Researcher: The target is an alphaproteobacterial cAMP-binding domain, of the kind found in CRP and the regulatory subunits of cAMP-dependent protein kinases.

Its sequence: MNPLIRKLERFTRLSDADKRLLQQAASARIVNYDSHQDIIAEGEEPNDVNLILGGWVCRYKQLADGGRQIMSFLLPGDLCDLNIFLLRRMDHALGTLTPVAVAKISRDLLEEMLNADPRLTQALWWEVLVTAAIHREWLVNIGRRTALERVAHLLCEVYVRQQAVGRVREGRCELPITQVELADALGLSAVHVNRTLRELRLSGLIDWRDKQLGIPDLDALTAVARFDPDYLHLDYEGERFDAGT

The starting 94-residue minibinder: SKREAKRKMIDAALEEFVIFIMQNTGDNKDLKKLYKKLIKELIKFIDKNFDKVSPSAILLFMFKMMMSLQDYQEDPNITLDDIEKKFEKDLKAM

Modelled complex:
Amino acid sequence: MNPLIRKLERFTRLSDADKRLLQQAASARIVNYDSHQDIIAEGEEPNDVNLILGGWVCRYKQLADGGRQIMSFLLPGDLCDLNIFLLRRMDHALGTLTPVAVAKISRDLLEEMLNADPRLTQALWWEVLVTAAIHREWLVNIGRRTALERVAHLLCEVYVRQQAVGRVREGRCELPITQVELADALGLSAVHVNRTLRELRLSGLIDWRDKQLGIPDLDALTAVARFDPDYLHLDYEGERFDAGT
Amino acid sequence: SKREAKRKMIDAALEEFVIFIMQNTGDNKDLKKLYKKLIKELIKFIDKNFDKVSPSAILLFMFKMMMSLQDYQEDPNITLDDIEKKFEKDLKAM
Repeated sequence: MNPLIRKLERFTRLSDADKRLLQQAASARIVNYDSHQDIIAEGEEPNDVNLILGGWVCRYKQLADGGRQIMSFLLPGDLCDLNIFLLRRMDHALGTLTPVAVAKISRDLLEEMLNADPRLTQALWWEVLVTAAIHREWLVNIGRRTALERVAHLLCEVYVRQQAVGRVREGRCELPITQVELADALGLSAVHVNRTLRELRLSGLIDWRDKQLGIPDLDALTAVARFDPDYLHLDYEGERFDAGT
Repeated sequence: SKREAKRKMIDAALEEFVIFIMQNTGDNKDLKKLYKKLIKELIKFIDKNFDKVSPSAILLFMFKMMMSLQDYQEDPNITLDDIEKKFEKDLKAM
């Protein structure tokens, strides 16, 4: 099943017509990128909404001192800013962390999707709100949590996000990034991330090898992270909003 | 309650919408002033008609306002008056 459809159905049930439209959008124009390429660079004029079909993307800024801040991860099923067409110039880059397949969604196709059905309108807007909520949670993570909590929290988040689109199997999901990239996301040194990951591994809370993350006991890792998934809004909240009620 | 959940979602969406509009009107003072006015009118409409208008109609209307902003920025023939007239027409249709 299309990962976008699986993701949006965590908010509300979609009609067969809605699903056909989303599948058409996901297959109409696919562009493949190699790892470590920019889909769009800081300062470029955006045109399309990017749907991640496979692989991992990040939002990032390159800093004057040579450092990099990764501001979010974009995973299969994620839409890169439904409102991207409002930006005259990108204030950050979208860069690939793996080989990536992207469906390019034009403004015209986006308008068709938004006008198709009230439930789809609500689901697409829910995507905007969840994206904003994730960015706010990353701020809390970087600003207030310890290194151990930060690492555990981000691992919980990416695991739960992949679970929502059916990409977790037998307690394992893809984690195809480097410790340096994780450090850039968390505002920690690579050395600190390495030590923290070793602590988590020796405690039996994670297994990270061959670009795969295993979490044997999600509740235990959640407790370490002080992770609360409520900000991801994955509990069918759209069923409470039904159009015209 | 369902009414409280609807209001919470609409308020969150309005907050994000206002942020996006203000960030994307740039240094165009007249455009920014117009959108501030239109946002106030939308908030008043929502407050007055909350129980009569569906949440999805309000959400779609906000996307239409964003589309109008892009149209103005990309097409030199579109005027601020065109934006305001389209707003009024779409609001009445809601």

Where is the site?

Modeller: Binder helices 1 and 3 cover a hydrophobic patch that includes target Phe85, Leu114, Trp125, Leu129 and Phe241, bordered by Arg107 and Arg136. All structures and binding outcomes here are computed rather than measured.

Researcher: Binder Met67, in helix 3, rests against target Phe85, Arg107 and Glu111. Does M67F make the binder less effective?

Modeller: No, it is predicted to be far more effective. Phe67 keeps those neighbours and adds target Leu114, so the ring probably fills this hydrophobic spot better. This mutant becomes the running best.

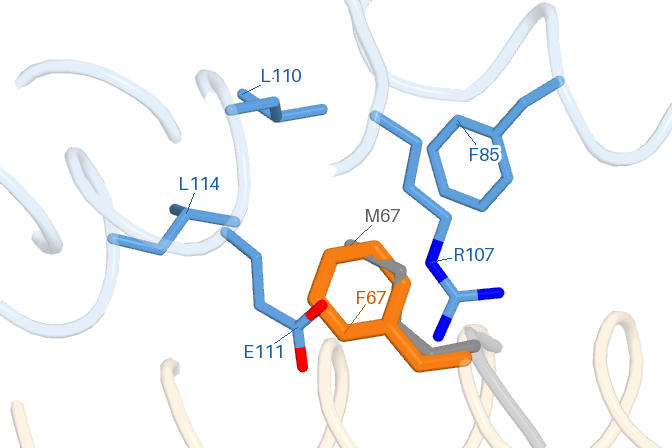
M67F beside target Phe85, Arg107, Glu111 and Leu114, with the old side chain gray, the new one orange and target residues blue. These views use one predicted model apiece and draw its polar contacts as dashes; the description keeps to bonds found in a majority of the models.

Researcher: Next door, binder Met66 touches target Leu86. Is M66V an improvement over the running best?

Modeller: No, it's a predicted step backward. Val66 touches both target Phe85 and Leu86, so the contacts don't explain it. Valine's poor fit to helices may contribute.

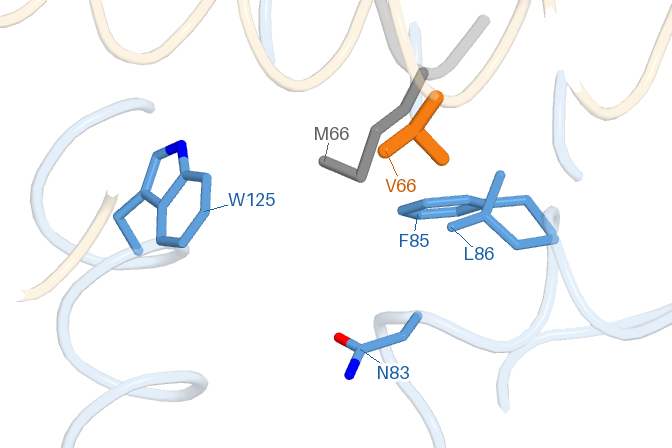
M66V with target Phe85, Leu86 and Trp125.

Researcher: Binder Phe20, in helix 1, lies against target Asn83. Good or bad for binding: F20D?

Modeller: Bad, in the prediction. Asp20 hydrogen-bonds to that asparagine, but an exposed polar bond may not repay the loss of a large nonpolar ring.

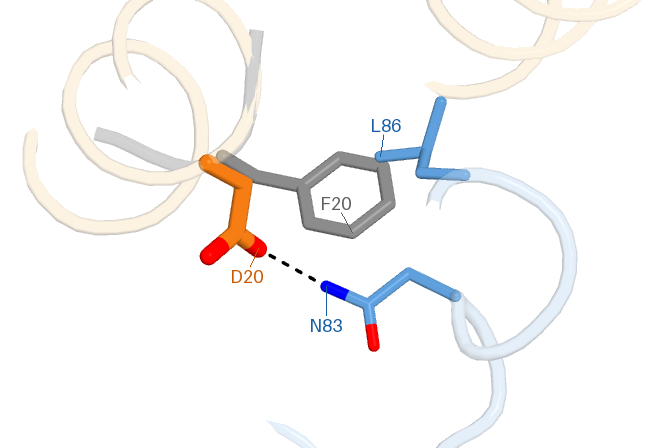
F20D with target Asn83 and Leu86.

Researcher: Binder Met9, in helix 1, meets target Phe11, Leu129 and Phe241. What happens with M9L?

Modeller: Predicted binding stays about level. Leu9 retains only target Phe241, while binder Met66 gains target Trp125, which may compensate. The running best keeps Met9.

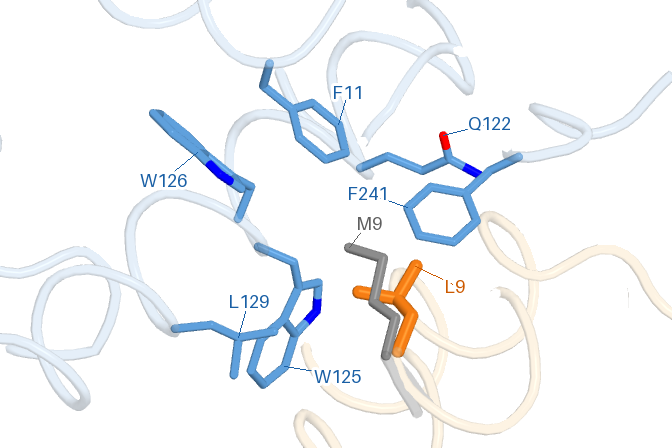
M9L with target Phe11, Leu129 and Phe241.

Researcher: Binder Asp71, in helix 3, forms a salt bridge with target Arg107. Does D71Q enhance binding?

Modeller: No, it sharply reduces predicted binding. Neutral Gln71 only grazes the arginine, and binder Gln70 loses its hydrogen bond to the backbone of target Phe85. Binder Glu74 pairs with the arginine instead, which suggests that the placement of the charge matters.

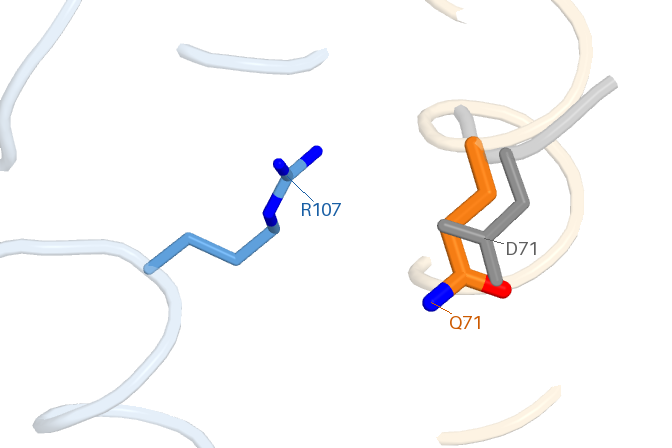
D71Q with target Arg107.

Researcher: Binder Asn77 sits in a loop, with no lasting target contact. Can N77D be regarded as beneficial?

Modeller: No, it is computed to be inconsequential. Asp77 makes no stable contact either, presumably leaving the charge too distant to matter. Asn77 stays.

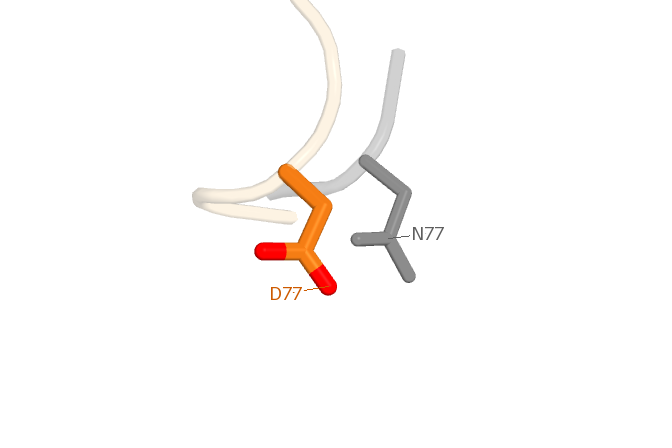
N77D, with no target residue near enough to draw.

Researcher: Binder Glu16, in helix 1, touches target Leu129 and Ala132 and forms a salt bridge with Arg136. Does E16W render the binder less effective?

Modeller: No, about equally effective, as modelled. Trp16 lies against target Asn83, Trp125, Val128 and Leu129, so added packing may offset the lost salt bridge. The edit isn't carried forward.

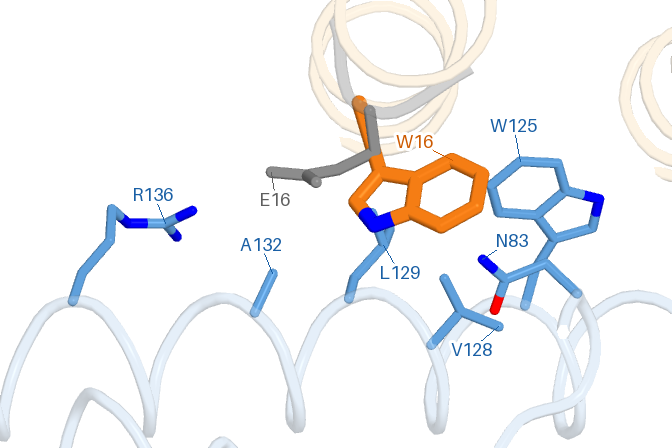
E16W with target Trp125, Val128, Leu129 and Arg136.

Researcher: Binder Pro55, at the start of helix 3, just brushes target Gln122 and Phe241. Is P55L an improvement over the running best?

Modeller: Yes, a predicted improvement. Leu55 settles against both, probably thanks to its longer reach. Binder Ser56 also gains hydrogen bonds to target Gln122 and the Pro118 backbone, and binder Lys2 pairs with target Asp242. The running best is now M67F/P55L.

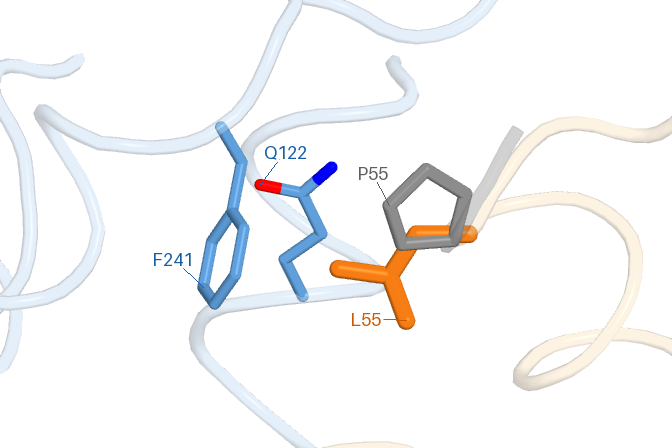
P55L with target Gln122 and Phe241.

Researcher: Binder Leu59, in helix 3, nestles against target Gln122 and Trp125, and its backbone hydrogen-bonds to that tryptophan. Good or bad: L59Y?

Modeller: Very bad for predicted binding. Tyr59 keeps both neighbours but loses the hydrogen bond, and binder Met9 loses target Trp125 and Trp126. The larger ring may disturb how both helices sit.

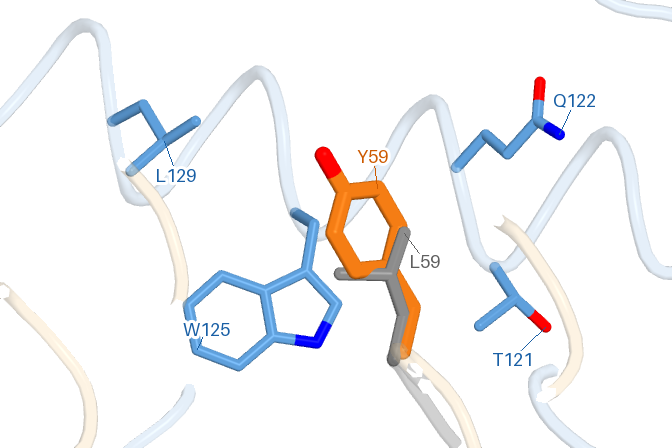
L59Y with target Thr121, Gln122 and Trp125.

Researcher: Binder Ala5, in helix 1, touches target Arg240 and Phe241. What happens when the binder carries A5M?

Modeller: Binding is expected to deteriorate. Met5 contacts target Tyr236 and Phe241, but the binder loses its Lys2 salt bridge and both Ser56 hydrogen bonds. Extra bulk probably shifts this end of the interface.

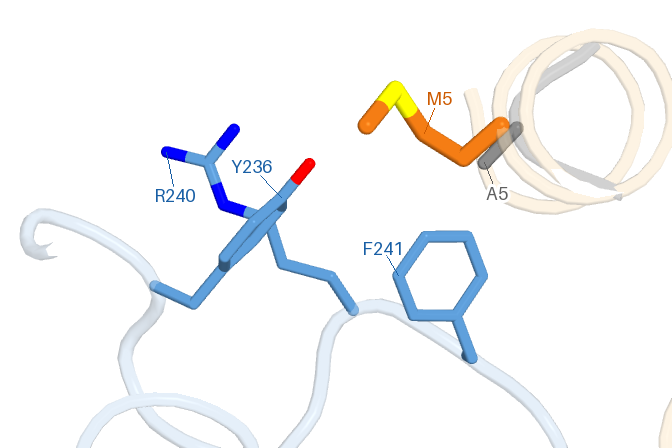
A5M with target Tyr236, Arg240 and Phe241.

Researcher: Binder Gln70, in helix 3, leans on target Phe85 and hydrogen-bonds to its backbone and to target Arg107. Does Q70M enhance binding?

Modeller: No, it reduces modelled binding. Met70 touches target Phe85 and Leu86 but makes neither hydrogen bond, and nonpolar contact apparently falls short of replacing them.

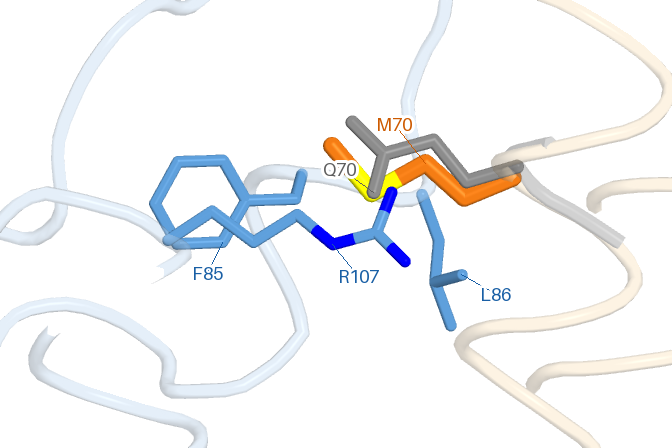
Q70M with target Phe85, Leu86 and Arg107.

Researcher: Back to binder Leu59, against target Gln122 and Trp125. Can L59F be considered beneficial?

Modeller: No, it is predicted to be highly detrimental. Phe59 touches both, but the backbone hydrogen bond goes, as does binder Met9's contact with target Trp125. The likeness to tyrosine points to the ring rather than the hydroxyl.

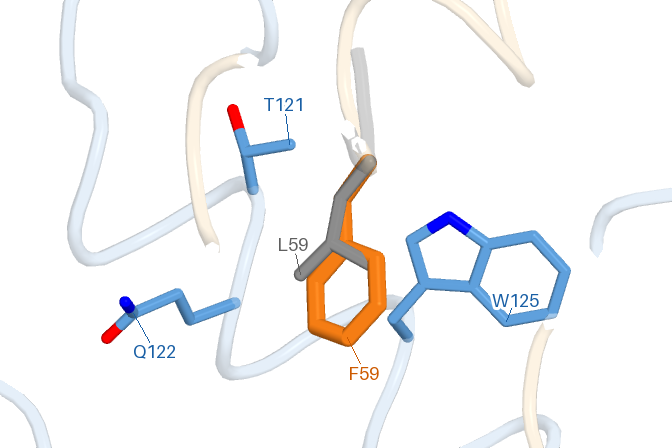
L59F with target Thr121, Gln122 and Trp125.

Researcher: Binder Phe63, in helix 3, contacts target Leu114 and Trp125. Does F63Y make the binder less effective?

Modeller: Yes, less effective in the prediction. Tyr63 has the same partners, so the cost may come from placing a hydroxyl in nonpolar surroundings.

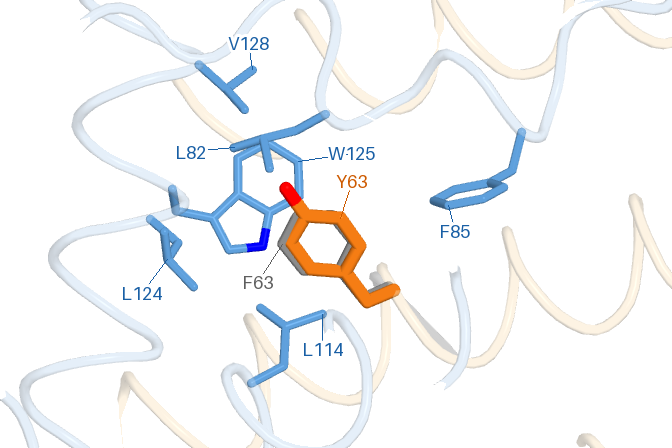
F63Y with target Leu82, Phe85, Leu114 and Trp125.

Researcher: At that same position, against target Leu114 and Trp125, is F63W an improvement?

Modeller: No, it's computed to be on par. Trp63 adds target Leu82, Phe85 and Val128, so there seems to be room for a larger ring, though the extra contacts bring no evident gain. Phe63 stays.

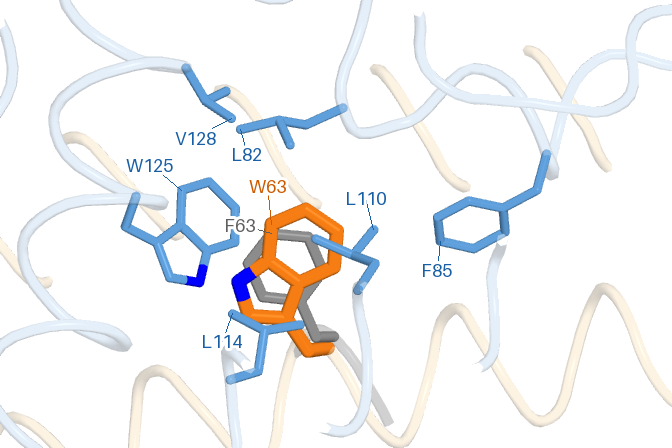
F63W with target Leu82, Phe85, Leu114, Trp125 and Val128.

Researcher: Binder Asn24, in helix 1, rests on target Leu86. Good or bad for binding: N24G?

Modeller: Good, by prediction. Gly24 hardly reaches that leucine, but binder Gln23 gains target Leu87 and binder Glu16 gains target Val128. Removing the side chain may let the helix settle closer. The edit joins the running best.

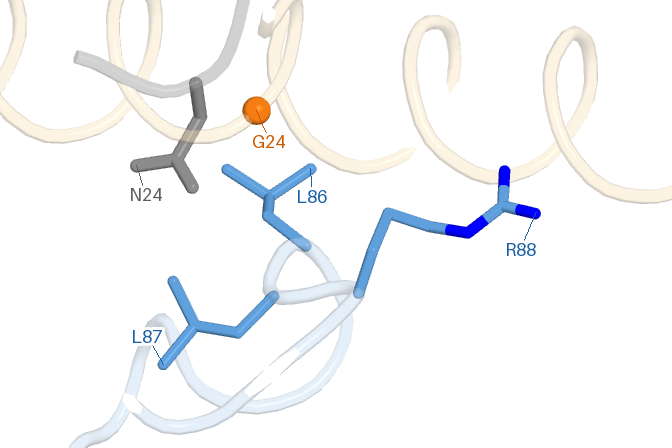
N24G with target Leu86, Leu87 and Arg88.

Researcher: Binder Leu59 still meets target Gln122 and Trp125. What happens with L59T?

Modeller: Predicted binding deteriorates greatly. Thr59 touches target Thr121 and Trp125, without the backbone hydrogen bond, and binder Ala5 and Met9 lose contacts. A short, polar, branched residue probably cannot fill leucine's place.

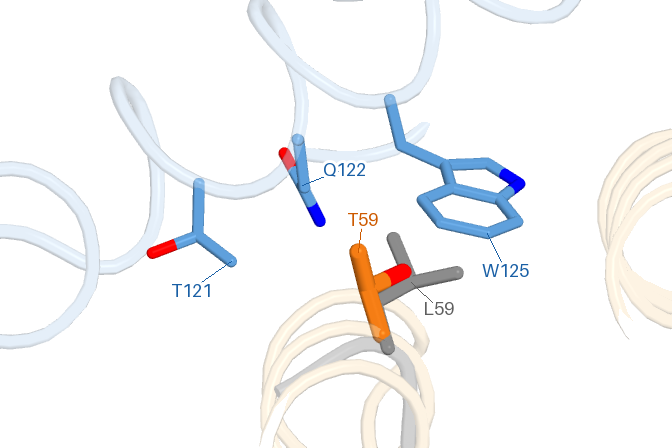
L59T with target Thr121, Gln122 and Trp125.

Researcher: Binder Gln23, in helix 1, hydrogen-bonds to target Asn83 and touches target Leu87. Does Q23K enhance binding?

Modeller: No, modelled binding is essentially unaltered. Lys23 keeps the leucine contact and loses the hydrogen bond, suggesting that this bond contributes little. Gln23 stays.

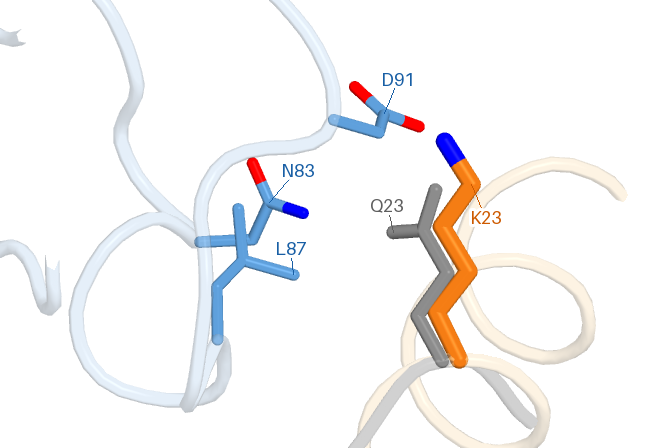
Q23K with target Asn83, Leu87 and Asp91.

Researcher: Which mutant is best overall?

Modeller: N24G/P55L/M67F, which is predicted to bind far better than the start and has a confidently modelled interface.

Its sequence: SKREAKRKMIDAALEEFVIFIMQGTGDNKDLKKLYKKLIKELIKFIDKNFDKVSLSAILLFMFKMMFSLQDYQEDPNITLDDIEKKFEKDLKAM

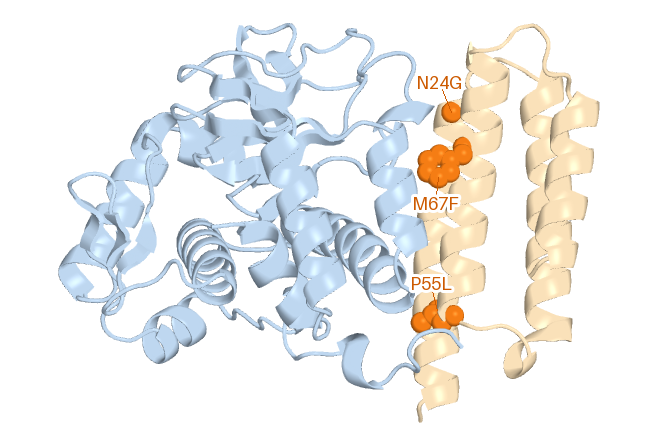
The final complex, with the target pale blue, the binder pale orange and the N24G/P55L/M67F positions as orange spheres.

Researcher: What does this target want from a binder?

Modeller: The predictions favor a well-fitted hydrophobic face on binder helix 3: Leu55 against target Gln122 and Phe241, Leu59 against target Trp125, and Phe67 reaching target Leu114. Binder position 63 takes phenylalanine or tryptophan, and 66 prefers methionine to valine. Beside that face, they favor binder Gln70 and Asp71 as hydrogen-bonding and charged partners for target Arg107. On binder helix 1, they favor small residues at 5 and 24 and phenylalanine at 20, while 9, 16 and 23 tolerate the replacements tried.

The largest predicted losses come from swapping binder Leu59 for tyrosine, phenylalanine or threonine, or neutralizing Asp71 with glutamine. The predictions also disfavor bulk at binder position 5, aspartate at 20, a hydroxyl on the ring at 63 and methionine at 70.